Interviewer: The target is the bacterial 4-hydroxy-4-methyl-2-oxoglutarate aldolase: MTTATADLCDAHADVVKVCQIPFRSFGQVASFHGPIRTLSVLDDNALVRQLLERPGQGAVLVVNGGGSLKRALVGDNLAKLAIDNGWAGIIVHAAIRDSAVIAAMPVGIKAVGTTPLRADRDAIGEIDIPTSFGGVIFTPGDWLYADADGVIVAPHRLHD

The starting design is a 64-residue minibinder: PPPKLMSNKQLFDRIRLRKLARKLRRRRNAGSEDRHRRRDRDPEETEALIEELRELLRRIRERQ

Co-folded model of the target and the binder:
Amino acid sequence: MTTATADLCDAHADVVKVCQIPFRSFGQVASFHGPIRTLSVLDDNALVRQLLERPGQGAVLVVNGGGSLKRALVGDNLAKLAIDNGWAGIIVHAAIRDSAVIAAMPVGIKAVGTTPLRADRDAIGEIDIPTSFGGVIFTPGDWLYADADGVIVAPHRLHD
Amino acid sequence: PPPKLMSNKQLFDRIRLRKLARKLRRRRNAGSEDRHRRRDRDPEETEALIEELRELLRRIRERQ
């Protein structure tokens, strides 16, 4: 059973939506998928930490940071939390840092870019509210598939 | 059909408003103490935050 995004798009064209953000990929896990959890935050990563501290149960955390490159929302400590707590991966519509350290870790992260500056920690944002970027709505409980060719979503699991 | 979902712009406007309110509240509270901590006591920064709030409210009104 394939989870390659190109194959899934070919087989499920009627339901798949392709996110058009040209993400960069980080970490050693190049392909990941799971049910969606969302955060919407602006230059603040306290809620990112709070969610990653919880059991991920194979979910993909989608962090809509509005495309901001002002502050890094994920660094190596949060990447370790994702690994330790069973998250399938992280999509960051914003910046990350510690990219060289993360490159050696068994984590899958897509992000717009990098910045060395740390984020605010005021814990202001929205948890598990549908959020959009790249021409796609990310809805908690829908499914996300990611690999080298991109990020796609669907209203249900596409693989067996 | 009209969406029940908050638009991306409404979502981020709400987030921006809360961040500005938090920063202004901290500066009001810091001003009630007789200490001049650098990050919370710059009057030019307070004026910039107020102007940012006014600009944000103006943009929100334009969307309605």

Where do they meet?

Designer: The binder's first helix lies across target strand residues Ser40 and Asn64 and the loops carrying Leu42, Gly66 and Asp122 to Glu126. Its N-terminal loop reaches target Pro130. All structures here are models, and every binding outcome is predicted from them, not measured.

Interviewer: Does Pro2Leu+Lys4Gly weaken the interaction?

Designer: No, predicted binding is essentially unaffected. Neither loop position holds a steady target contact before or after, so the starting design remains the incumbent.

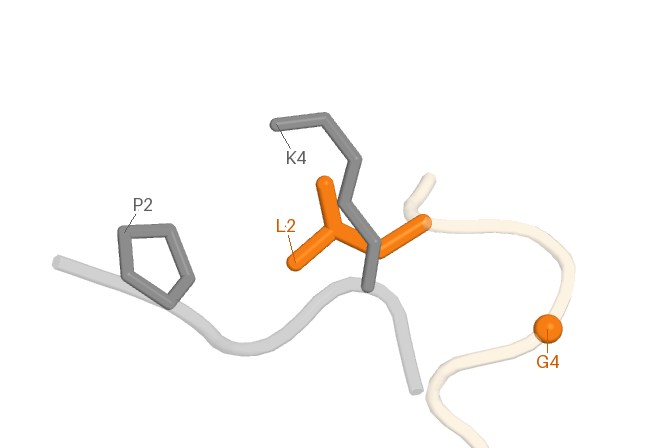
Pro2Leu+Lys4Gly, with the old binder overlaid on the new pose; close-ups show old side chains gray, new ones orange and target residues, absent here, blue. Dashes in these pictures mark polar contacts in a single prediction; the discussion ignores those that don't recur across predictions.

Interviewer: Will the target be bound less tightly after Leu11Met+Phe12Ile+Arg14Lys?

Designer: Yes, less tightly in the model. Binder Phe12 covers target Leu42, Asn64, Gly65 and Gly66, while isoleucine reaches only Gly66. Met11 trades target Glu126 for Ile129, and Lys14 keeps the Glu126 salt bridge. Losing the ring is a plausible cause, since glycines leave backbone exposed for a flat side chain to cover.

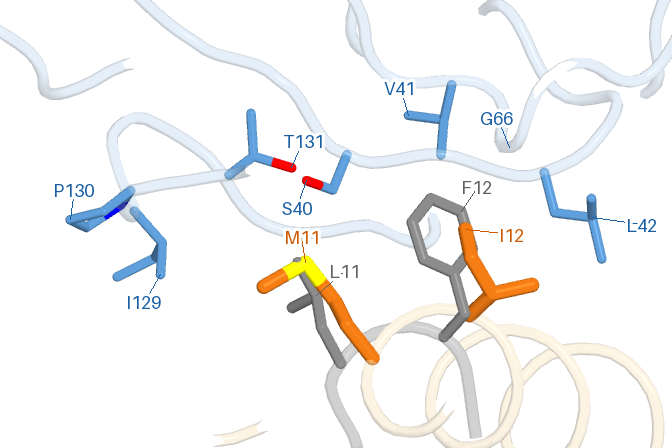
Phe12Ile and Leu11Met near target Ser40, Leu42, Gly66 and Ile129.

Interviewer: Where does Ser7Pro+Lys19Gln stand against the incumbent?

Designer: Ahead in predicted binding, so both edits carry forward. Gln19 gives up lysine's salt bridge to target Asp120 but keeps the hydrogen bond to Leu42's backbone. Pro7 makes no steady contact, yet binder Pro3 gains target Pro130, and Leu5 gains Thr131 and Ser132. Proline may stiffen the loop, though neither edit is isolated.

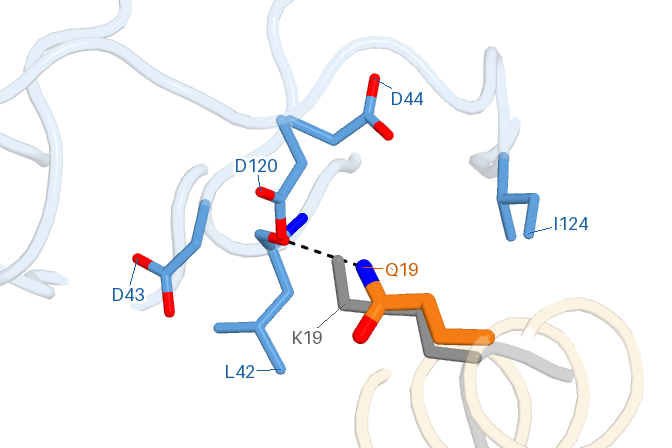
Lys19Gln near target Leu42, Asp120 and Ile124.

Interviewer: Does Leu11Phe+Phe12Ile+Ile15Leu make a better or a worse binder?

Designer: A much worse one, by prediction. Ile12 again reaches only target Gly66. Phe11 still meets target Ser40, while Leu15 shifts from Ser40 to Val41. Binder Leu5 and Asn8 both lose target Ser132, suggesting that repacking the helix disturbs its neighbors.

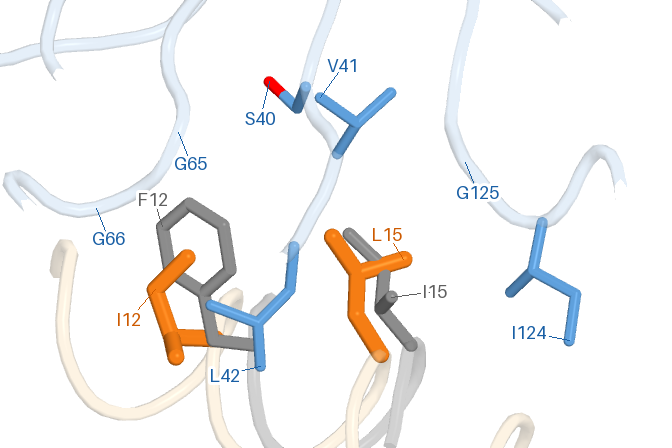
Ile15Leu and Phe12Ile near target Ser40, Val41, Leu42 and Gly66.

Interviewer: Does Asn8Leu+Arg22Asn weaken the interaction?

Designer: Yes, the model has it weakening. Binder Asn8 hydrogen-bonds to target Asn64 and the Ser132 backbone, which leucine's side chain cannot do. Asn22, shorter than arginine, keeps target Ile124 but loses Asp122. Either loss could matter.

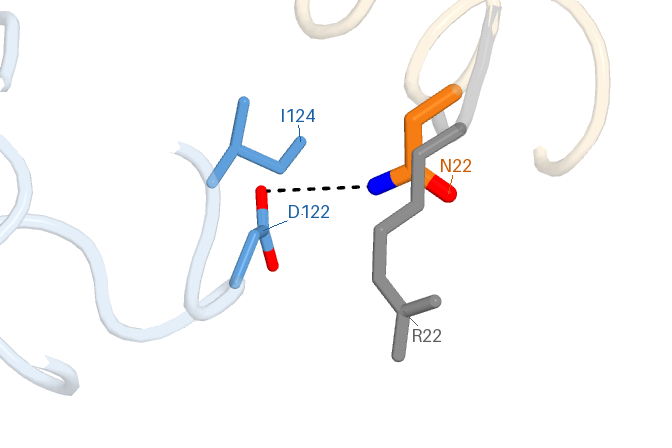
Arg22Asn near target Asp122 and Ile124.

Interviewer: Will the target be bound less tightly after Asp34Gly+Asp42Glu?

Designer: No, about equally tightly in the prediction. Both binder positions lie in loops with no lasting target contact either way. The incumbent stays.

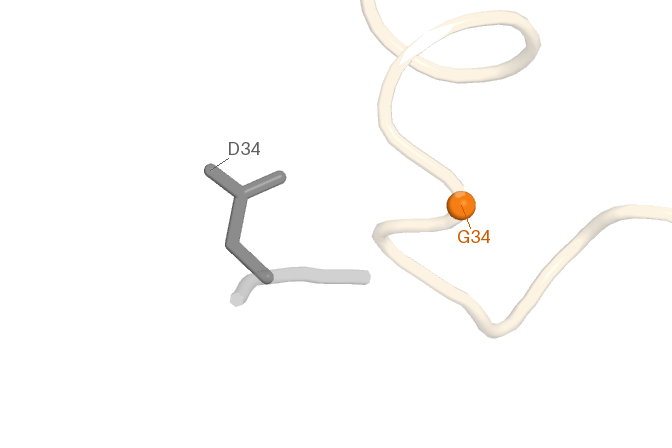
Asp34Gly, with the old binder overlaid on the new pose and no target residue close enough to draw.

Interviewer: Where does Pro3Ala+Arg18Phe stand?

Designer: Level with the incumbent in predicted binding, so it is not adopted. Ala3 still touches target Pro130. Phe18 keeps target Ile124 but forfeits arginine's Glu126 salt bridge and Gly125 backbone bond. Those polar links appear dispensable here, perhaps because the ring suits the nonpolar isoleucine.

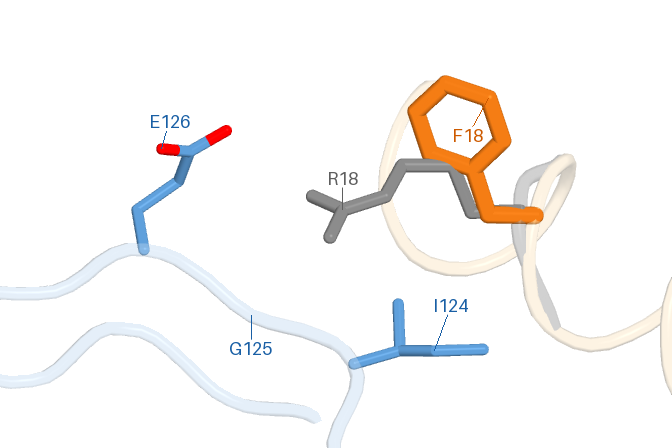
Arg18Phe near target Ile124, Gly125 and Glu126.

Interviewer: Is Leu11Thr+Arg16Gln+Arg18Glu better or worse?

Designer: Far worse, as modeled. Thr11 leaves target Ser40 to hydrogen-bond with Glu126, and Gln16 keeps Leu42. Glu18 retains only target Ile124 and brings negative charge near Glu126, so repulsion may contribute. The binder's loop also loses target Pro130.

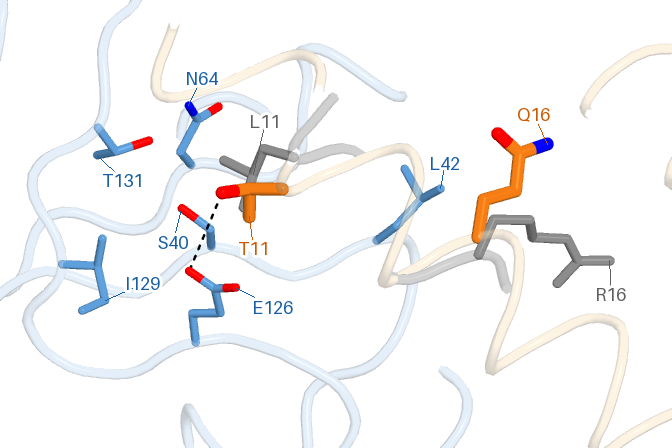
Leu11Thr and Arg16Gln near target Ser40, Leu42 and Glu126.

Interviewer: Does Pro3Arg+Leu5Val+Ile15Leu weaken the interaction?

Designer: No, the prediction hardly moves, and the incumbent stays. Arg3 loses target Pro130, but Val5 holds Pro130, Thr131 and Ile137, dropping only Ser132. Leu15 exchanges target Ser40 for Val41 and Leu42. Similar nonpolar side chains seem acceptable at 5 and 15.

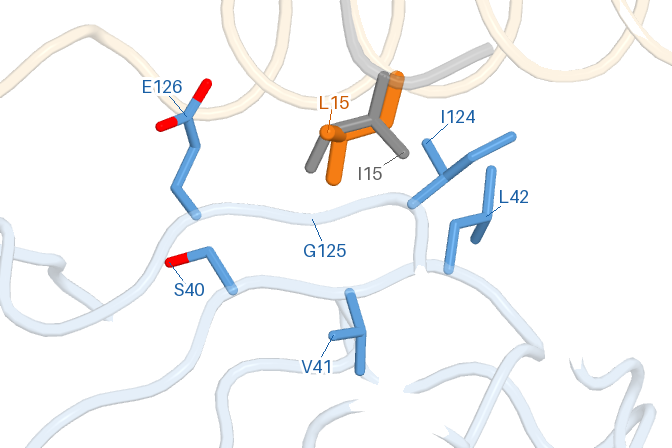
Ile15Leu near target Ser40, Val41, Leu42 and Gly125.

Interviewer: Will the target be bound less tightly after Lys4Gly+Leu5Tyr+Lys23Ala?

Designer: No, more tightly by prediction, making this the new incumbent. Tyr5 lies against target Pro130 and Ile137, as leucine does, and adds a hydrogen bond to Ser132. Binder Pro2 now meets target Pro130, Ile137 and Thr139, while Pro3 lets go. Both replaced lysines only graze the target. Tyrosine's mix of ring and hydroxyl looks well suited, but the three edits share the credit.

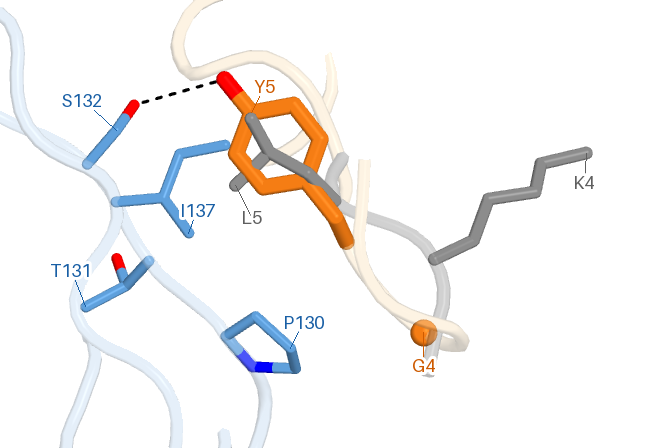
Leu5Tyr and Lys4Gly near target Pro130, Ser132 and Ile137.

Interviewer: Where does Tyr5Lys+Phe12Trp stand?

Designer: Far behind the incumbent in the model. Lys5 holds none of tyrosine's contacts, and binder Pro2 detaches too. Trp12 keeps phenylalanine's partners and adds target Ser40 and Val41. The released loop is the likelier cause, so tryptophan's own effect remains uncertain.

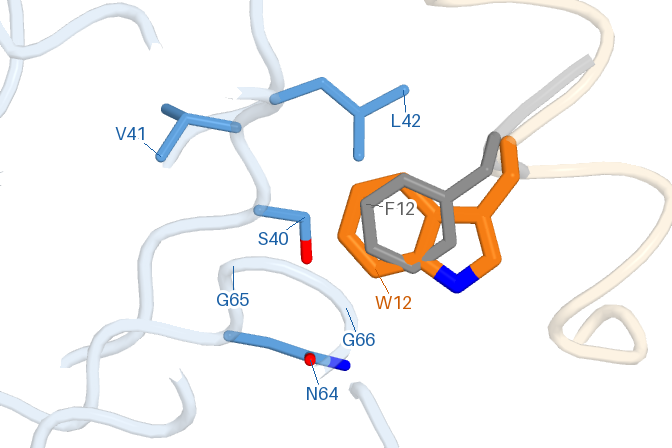
Phe12Trp near target Ser40, Val41, Leu42 and Asn64 to Gly66.

Interviewer: Does Phe12Asp+Arg14Met+Arg22Glu make a better or a worse binder?

Designer: A far worse one by prediction, with no reliable placement on the target. The edits remove the ring over target Leu42 and the arginines serving Glu126 and Asp122. Adding acids against an already acidic edge is probably unfavorable, but there are no trustworthy new contacts to inspect.

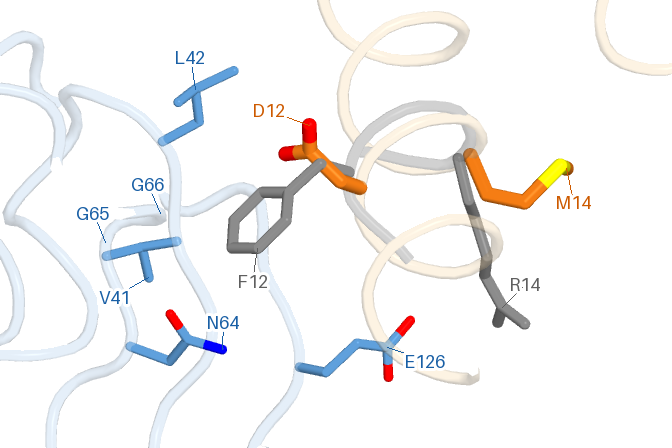
Phe12Asp and Arg14Met overlaid on the earlier pose, near target Leu42, Asn64, Gly66 and Glu126.

Interviewer: Does Arg18Leu+Gln19Tyr+Arg22Tyr weaken the interaction?

Designer: Yes, severely in the prediction, and the model cannot settle on a pose. In the incumbent, these residues surround target Ile124 and hydrogen-bond to the backbone of Gly125, Leu42 and Asp122, respectively. Replacing all three may remove too many polar anchors or crowd the surface.

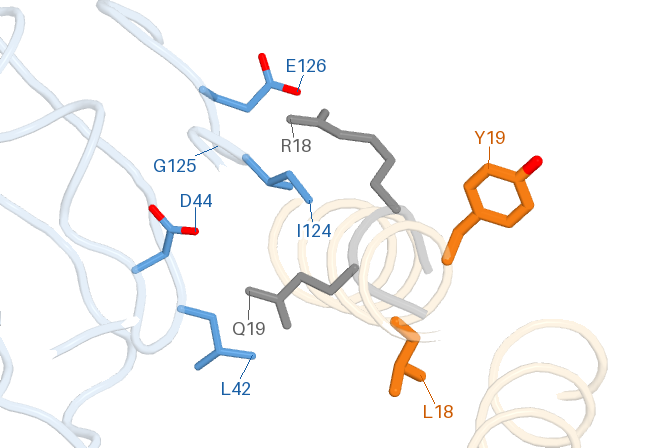
Arg18Leu and Gln19Tyr overlaid on the earlier pose, near target Leu42, Ile124 and Glu126.

Interviewer: Will the target be bound less tightly after Tyr5His+Leu11Phe?

Designer: Yes, far less tightly, as computed. His5 preserves tyrosine's contacts, including the bond to target Ser132. Phe11 spreads from target Ser40 onto Glu126 and Ile129, while binder Arg14 loses its salt bridge and Ile15 loses Ser40. Bulk at 11 may displace its neighbors, and the earlier Phe11 variant also fares very poorly.

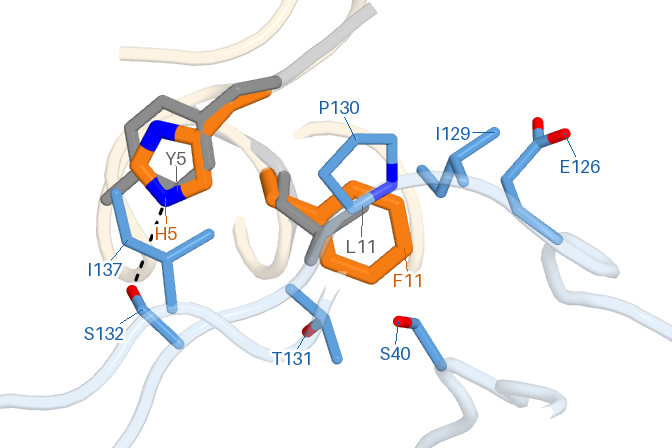
Tyr5His and Leu11Phe near target Ser40, Glu126, Ile129 and Ser132.

Interviewer: Where does Asn8His+Gln19Met stand?

Designer: Behind the incumbent in predicted binding. His8 only brushes target Asn64 and Ser132, without asparagine's hydrogen bonds. Met19 rests on target Leu42 and Ile124 but loses the backbone bond. Both sites seem to favor a well-placed amide, though their effects cannot be separated.

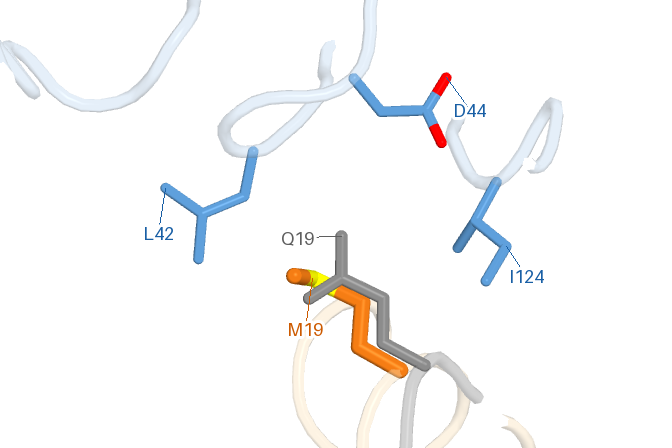
Gln19Met near target Leu42, Asp44 and Ile124.

Interviewer: Is Pro1Gly+Phe12Tyr+Arg14Phe better or worse?

Designer: Worse, in the model. Tyr12 keeps the ring contacts and adds hydrogen bonds to target Val41, Asn64 and Gly66. Phe14, however, cannot form the Glu126 salt bridge, and Gly1 loses a faint contact with target Ile137. The lost charge pair may outweigh the new bonds, or burying a hydroxyl may itself be costly.

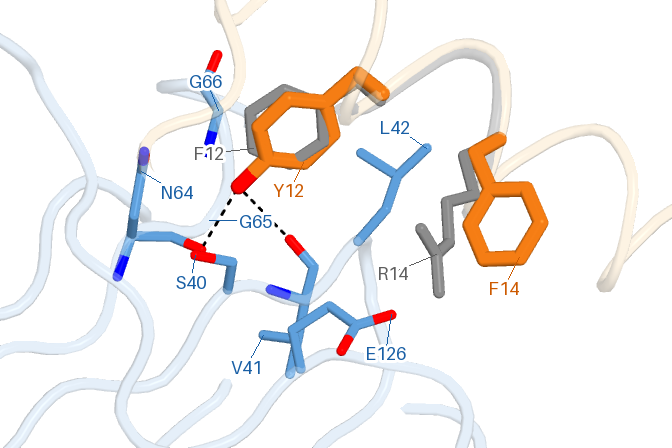
Phe12Tyr and Arg14Phe near target Val41, Asn64, Gly66 and Glu126.

Interviewer: Which design is best overall?

Designer: The one carrying Lys4Gly+Leu5Tyr+Ser7Pro+Lys19Gln+Lys23Ala. It is predicted to bind far better than the start, with a confidently modeled interface: PPPGYMPNKQLFDRIRLRQLARALRRRRNAGSEDRHRRRDRDPEETEALIEELRELLRRIRERQ

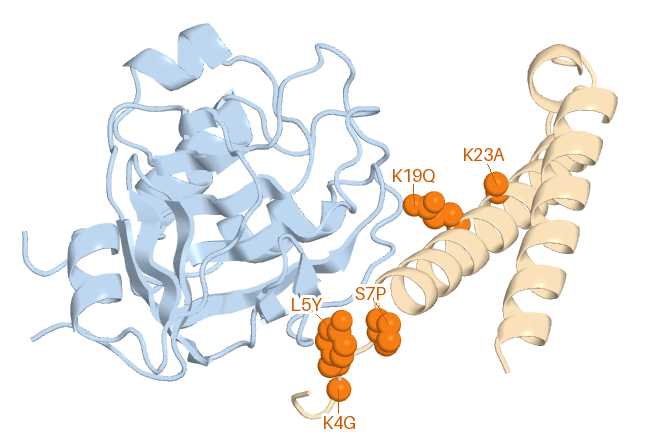
The final complex, with the target pale blue, the binder pale orange and side chains changed from the start as orange spheres.

Interviewer: What does this target want from a binder?

Designer: The predictions favor a loop seated on target Pro130, Ser132 and Ile137, with binder Tyr5 supported by Pro2. Along the helix, they favor Asn8 bonding to target Asn64 and Ser132, Phe12 covering Leu42 and the glycine pair, and medium aliphatic side chains at 11 and 15 near Ser40. They also favor Gln19 bonding to the target's Leu42 backbone, and arginines at 14 and 22 facing Glu126 and Asp122. Position 18 tolerates phenylalanine as well as arginine against target Ile124.

Because the edits come in groups, the warnings are inferences. The predictions argue against lysine at 5, losing the amide at 8, a bulky ring at 11, a nonaromatic residue at 12, acids facing the target's acidic loop, and replacing 18, 19 and 22 together.